Binding a nanobody to a mite deaminase-like protein

The target is a 2-iminobutanoate/2-iminopropanoate deaminase-like protein from Astigmata: MSIIFLRNFIQKSSNFYPFRRNFQILINEKMSPRRILSTPLAPMPIGPYSQAVQVGNQIYLSGQLGMNVRTGELLTESIQAEARQAFNNMKAVVESGGARMSDIVKLTIFIRDFNDFPAINDVMKEFFQSPFPARSTIGVQSLPKNARIELECIAVIE

The starting binder is a nanobody of 119 residues: QLQLVESGGGLVQPGGSLRLSCEASGFISRILWTGWYRQAPGKQRELVAFINDDGSTYYADSVKGRFTISRDNAKNTVYLQMNSLRPEDTAIYYCAATEEIGGYNEAYWGKGTPVTVSS

Predicted complex (target, then binder):
Amino acid sequence: MSIIFLRNFIQKSSNFYPFRRNFQILINEKMSPRRILSTPLAPMPIGPYSQAVQVGNQIYLSGQLGMNVRTGELLTESIQAEARQAFNNMKAVVESGGARMSDIVKLTIFIRDFNDFPAINDVMKEFFQSPFPARSTIGVQSLPKNARIELECIAVIE
Amino acid sequence: QLQLVESGGGLVQPGGSLRLSCEASGFISRILWTGWYRQAPGKQRELVAFINDDGSTYYADSVKGRFTISRDNAKNTVYLQMNSLRPEDTAIYYCAATEEIGGYNEAYWGKGTPVTVSS
């Protein structure tokens, strides 16, 4: 790489601080700083929790319900609408950390009724392609707001 | 504690412009995002625009191309430039922000600034 090319690259990126932050991350790698993620594109927390916590290249998401982001009300017209909204809320939080849905390595699905499982699988295929994340599906007696589905995930960047 | 104070609202004719300001003050830790919501009479509060700590922005479809959000870090102020105003933009405009404190998120709201667009 010529000295002229390197100099021009540094000059053009002088007002773009990702380069400096990347060096700081490398220097402080041992500390693995904890970063709280927040986005208004997903329902805001209503209790003592964060939408997600990032540690190094790992992102840990709180459970997501099929709530309308603007109103906070659950979409109840169908399990498909409720599930789709839950996946969209999860997607917004994942993306707020710089990850993609394909960076999700573990998905946990909580449902109240296993008769909904085929519909939830169909909705999941709208958001994921092969290879799919590792997944657990767990039947529960109840969920917040009388929801039919709750999603949580772990994403790993790179 | 973080305090948010809006200003710049008022009465304006259709097609006019207003610039809203949201000044943050008090003990400021790390603001994760700052944004604008609006609520028209009899309507639900809706997100209008926000700006993240990395400077990236979001706009609701109803305001894209007409509204611009920006930030002045030296003044701890976020602006909403509203151009080509329509009667449908009439609402109380609220500033909101989320601050990280001790590993938790805290949401803060201003008191609102009224905007009326009327011929």

The site centres on a target strand, R35 to L37, and the proline-rich loop that follows it. Numbering is sequential along each chain, with no antibody scheme. All structures and binding effects here come from computation, not measurement. Each step makes replacements in the reference, the best binder so far, which is initially the starting design.

Step 1 makes N105D in CDR3, where the asparagine hydrogen-bonds to the backbone of target L37. How does the variant compare with the reference?

Result: It is predicted to bind far worse, and has no reliable pose. Aspartate cannot donate a hydrogen bond as asparagine does, and its charge may be costly to bury.

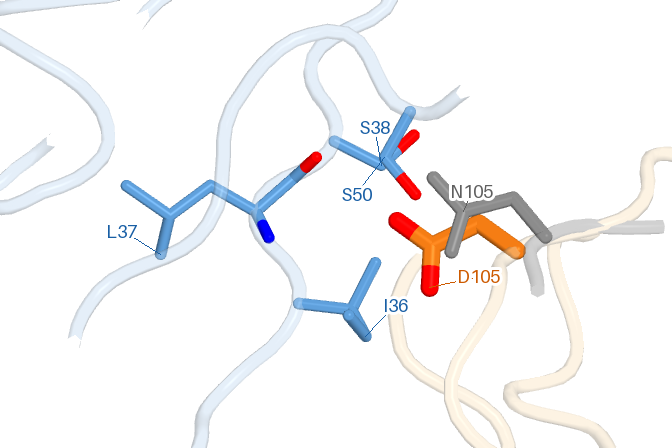
N105D on the reference pose, with the old side chain gray, the new one orange, and target I36, L37, S38 and S50 blue. Throughout, dashed lines are the polar contacts of just the one model drawn; the text counts only contacts that most of the models share.

Step 2 pairs Y104F with N105I. The tyrosine rests against target P48, beside the asparagine's bond to L37. Tighter or looser binding?

Result: Looser, by prediction, with uncertain placement. Both replacements remove polar groups, and their effects cannot be separated.

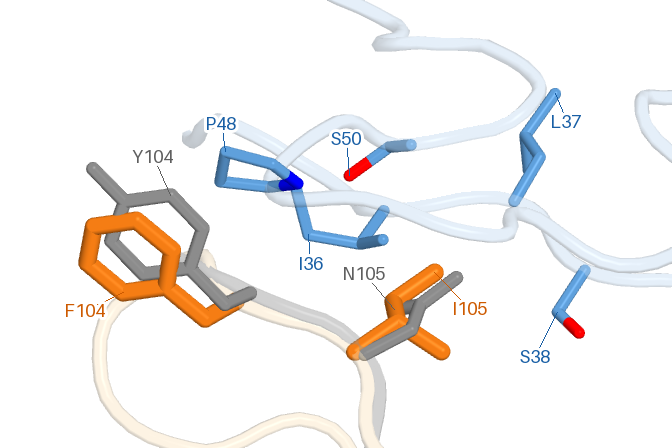
Y104F and N105I on the reference pose, near target L37, S38 and P48.

Step 3, N105Y, puts an aromatic ring in place of the amide that bonds to target L37. Is binding enhanced?

Result: No, computed binding is diminished, and no clear pose emerges. The ring may be too bulky to keep the backbone bond.

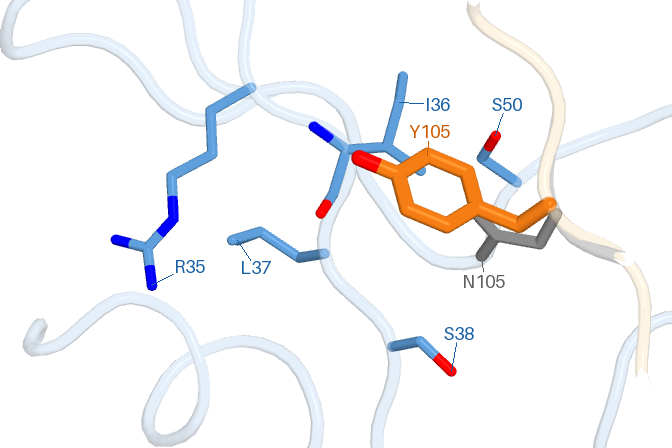
N105Y on the reference pose, beside target R35 to S38 and S50.

Step 4 combines D53N in CDR2 with G103R in CDR3. The aspartate grazes target R35, and the glycine grazes target I36 and S50. How does this binder fare against the reference?

Result: It is predicted to bind worse, with no dependable pose. Losing a negative charge and adding a positive one near a target arginine may be unfavorable, though neither replacement is tested alone.

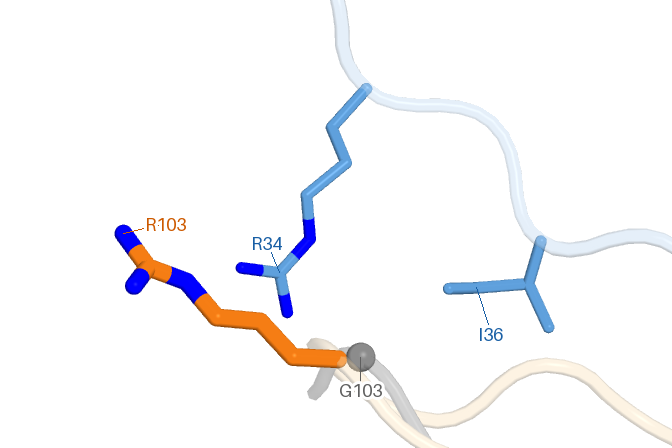
G103R on the reference pose, with target R34 and I36.

Step 5 makes T98F in CDR3, where the threonine lightly contacts target S38 and M44. Tighter or looser?

Result: Much looser in the model, which cannot place the binder with confidence. There is probably too little room for a phenyl ring.

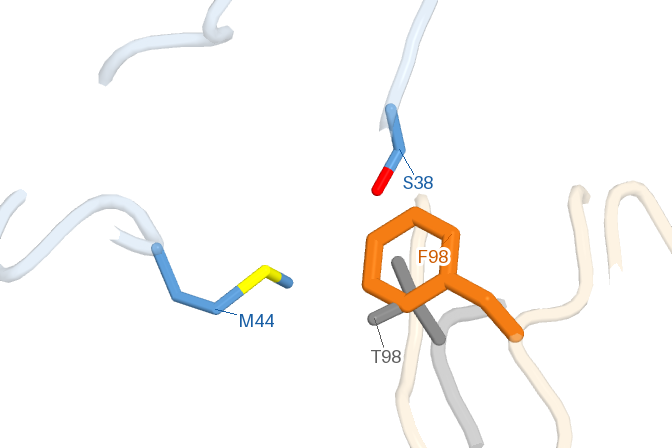
T98F with target S38 and M44.

Step 6, N105H, exchanges the amide bonded to target L37 for an imidazole. Does this enhance binding?

Result: No, predicted binding is diminished, and the pose is unsettled. Histidine can form hydrogen bonds, but its rigid ring may point them in an unsuitable direction.

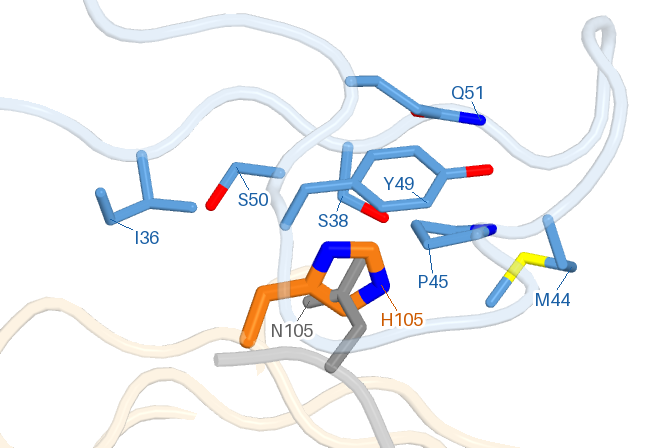
N105H among target I36, S38, M44, P45 and S50.

Step 7 joins F50A and Y58I in CDR2. The phenylalanine lies against target P40 and L41, and the tyrosine against L41. How does the pair compare with the reference?

Result: It is expected to bind far worse, and lacks a trustworthy pose. Removing both rings probably strips away much of the nonpolar surface that meets the target loop.

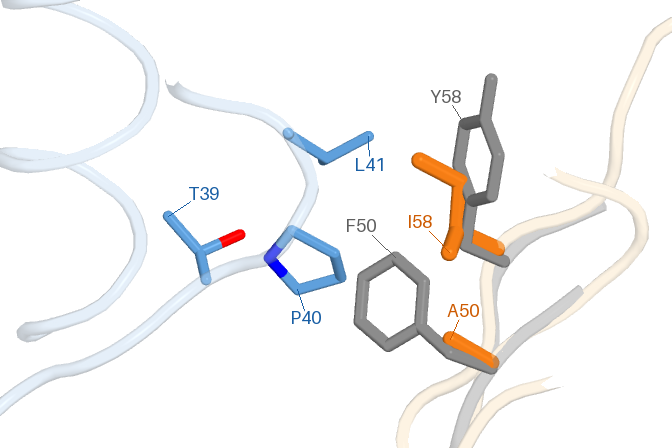
F50A and Y58I on the reference pose, facing target T39, P40 and L41.

Step 8, F50K, changes only the ring covering target P40 and L41. Is binding tighter or looser?

Result: Far looser, as computed, with no firm placement. A flexible, charged lysine seems a poor partner for these nonpolar residues.

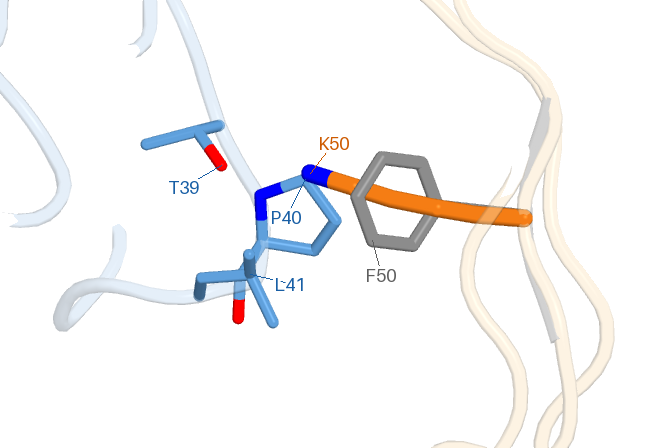
F50K on the reference pose, facing target T39, P40 and L41.

Step 9 makes A107F in CDR3, where the alanine has no consistent target contact. Is binding enhanced?

Result: No, predicted binding is essentially unaltered, and the reference stays. The pose shifts and the ring only brushes target M44, apparently too little to help.

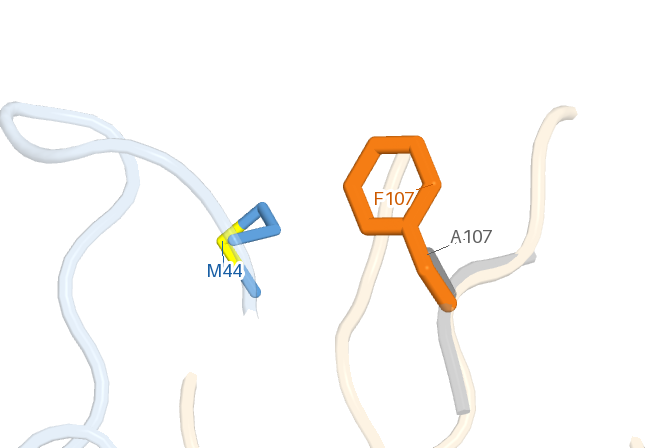
A107F near target M44, with the old binder laid onto the new pose.

Step 10 combines F50W with E100G in CDR3. The phenylalanine meets target P40 and L41, and the glutamate leans on target I36. How does the variant compare?

Result: Modelled binding is far worse than the reference, and the pose is uncertain. The larger ring may fit poorly, while glycine may loosen CDR3.

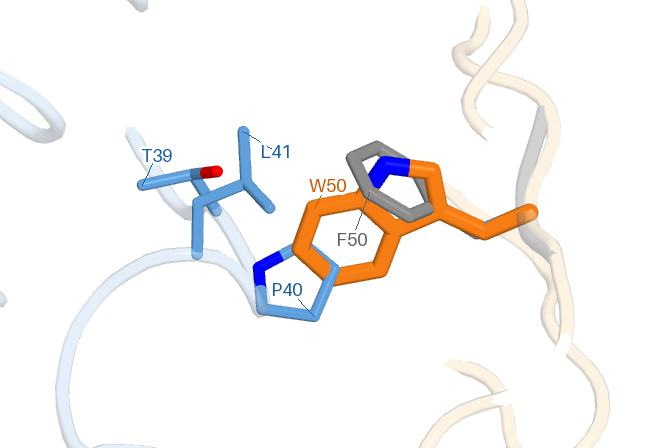
F50W on the reference pose, with target T39, P40 and L41.

Step 11 makes Y104M and N105Q, replacing the ring against target P48 and the amide bonded to target L37. Tighter or looser?

Result: Tighter, by prediction, and this becomes the reference. Binder M104 keeps the P48 contact, while Q105 hydrogen-bonds to target S38 and rests against P45. Glutamine's extra carbon plausibly carries the same neutral amide to a new partner, but the gain belongs to the pair.

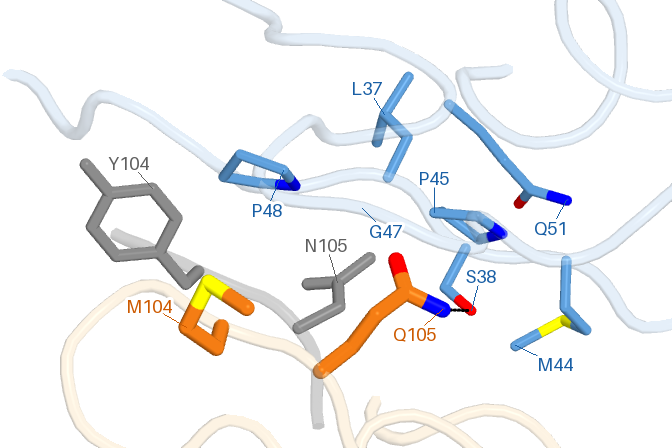
Y104M and N105Q with target L37, S38, P45 and P48.

Step 12 makes D54F in CDR2, where the aspartate has no lasting contact with the target. Is binding enhanced?

Result: Yes, computed binding is enhanced, and D54F is carried forward. The ring lies against target R35 and L37, probably burying the leucine and the nonpolar stem of the arginine. Binder M104 also reaches target G47. Binder R30 is no longer close to the like charge of R35, which may help, although binder D53 loses a salt bridge to R35 and binder E100 leaves target I36.

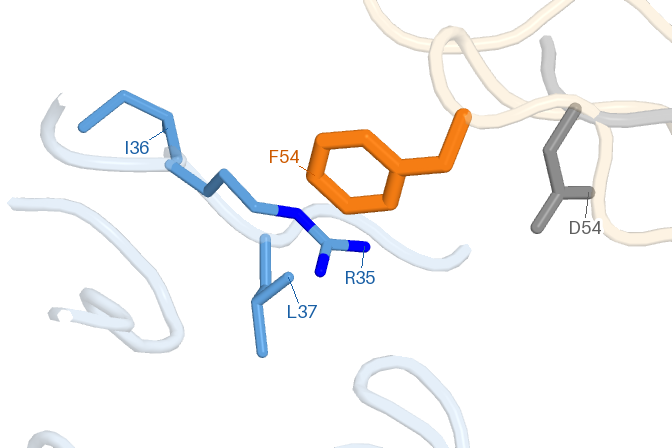
D54F beside target R35, I36 and L37.

Step 13, G103E, adds an acidic side chain at a glycine that now has no steady target contact. How does it compare with the reference?

Result: It is predicted to bind worse. The glutamate just skims target G47 and P48, and the pose shifts. Binder A107 meets target M44, but Q105 loses its hydrogen bond to target S38. Glycine may allow a loop shape that supports this bond.

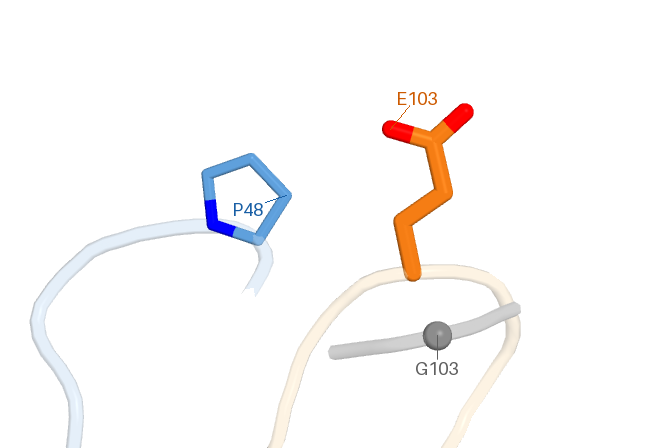
G103E near target P48.

Step 14 pairs W33Y in CDR1 with Y58F. The tryptophan hydrogen-bonds to target S38 and covers S38, T39 and P40, while the tyrosine touches target L41. Tighter or looser?

Result: Much looser in the prediction. Both new rings keep their packing partners, but the hydrogen bond from position 33 disappears. That loss is a likely cause, though a contribution from Y58F cannot be excluded.

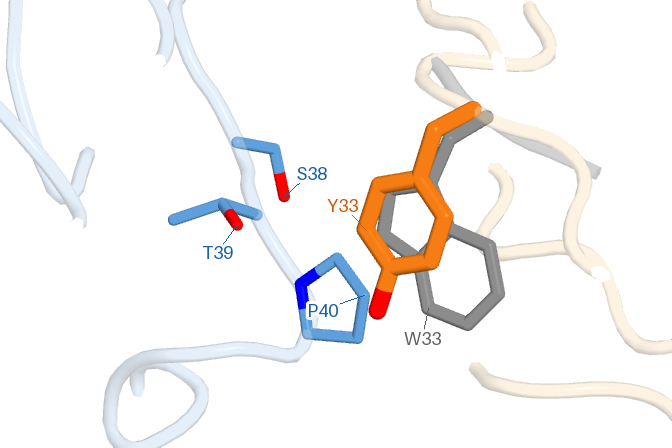
W33Y against target S38, T39 and P40.

Step 15 makes Y58I alone, replacing the ring beside target L41 with a branched side chain. Does binding improve?

Result: No, modelled binding is diminished. Isoleucine still touches L41, and binder A107 gains contact with target M44, so the contacts do not explain the decline.

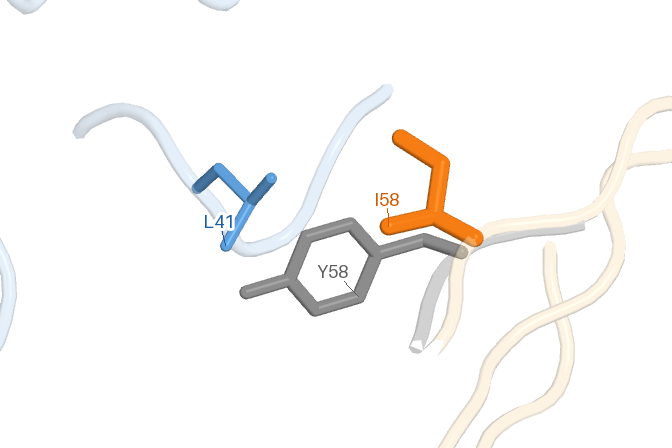
Y58I beside target L41.

Step 16 makes F50W alone, enlarging the ring that sits on target P40 and L41. How does it fare against the reference?

Result: It is expected to bind worse. Tryptophan contacts target T39, P40 and S96 but gives up L41, while binder A107 meets target M44. The fit against L41 seems to matter more than the added neighbors.

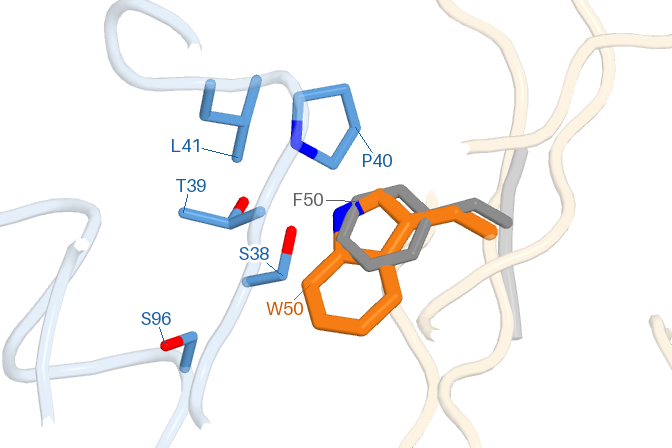
F50W with target T39, P40, L41 and S96.

Step 17, T98A, trims a threonine that now presses against target M44. Tighter or looser?

Result: Tighter, as computed, and T98A is kept. Alanine makes only glancing contact with target S38 and M44. Together with the large predicted loss for T98F, this suggests a crowded spot that suits a small side chain.

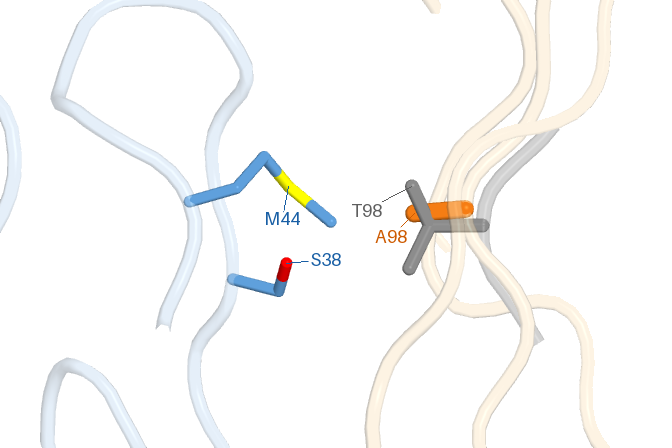
T98A with target S38 and M44.

The best design overall carries D54F, T98A, Y104M and N105Q. It has a confidently modelled interface and is predicted to bind far better than the start: QLQLVESGGGLVQPGGSLRLSCEASGFISRILWTGWYRQAPGKQRELVAFINDFGSTYYADSVKGRFTISRDNAKNTVYLQMNSLRPEDTAIYYCAAAEEIGGMQEAYWGKGTPVTVSS

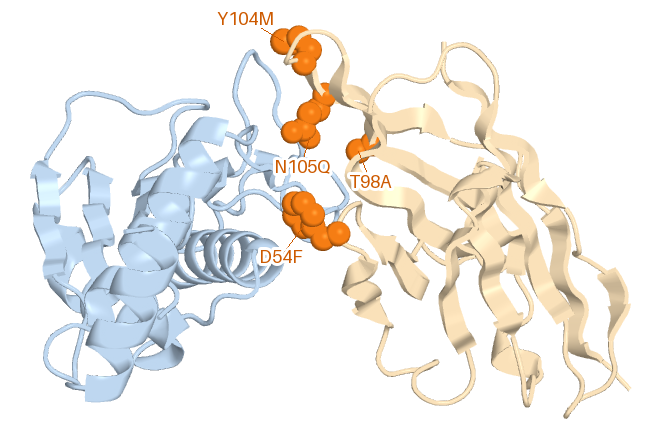
The final complex, with the target pale blue, the binder pale orange, and side chains that differ from the start as orange spheres.

The predictions favor a binder that covers the target's strand and loop with aromatic side chains: F54 on target R35 and L37, W33 on S38 to P40, F50 on P40 and L41, and Y58 on L41. Target S38 is the polar anchor, hydrogen-bonding to binder W33 and Q105. A neutral amide suits position 105, with glutamine favored in combination with M104, which lies against target G47 and P48. Around this core, binder L32 touches target S38, binder L47 touches target L41, and binder Q44 hydrogen-bonds to target R70.

They also favor keeping position 98 small and position 103 a glycine. They disfavor acidic, branched or aromatic side chains at 105, lysine or tryptophan at 50, isoleucine at 58, and the pairing of W33Y with Y58F.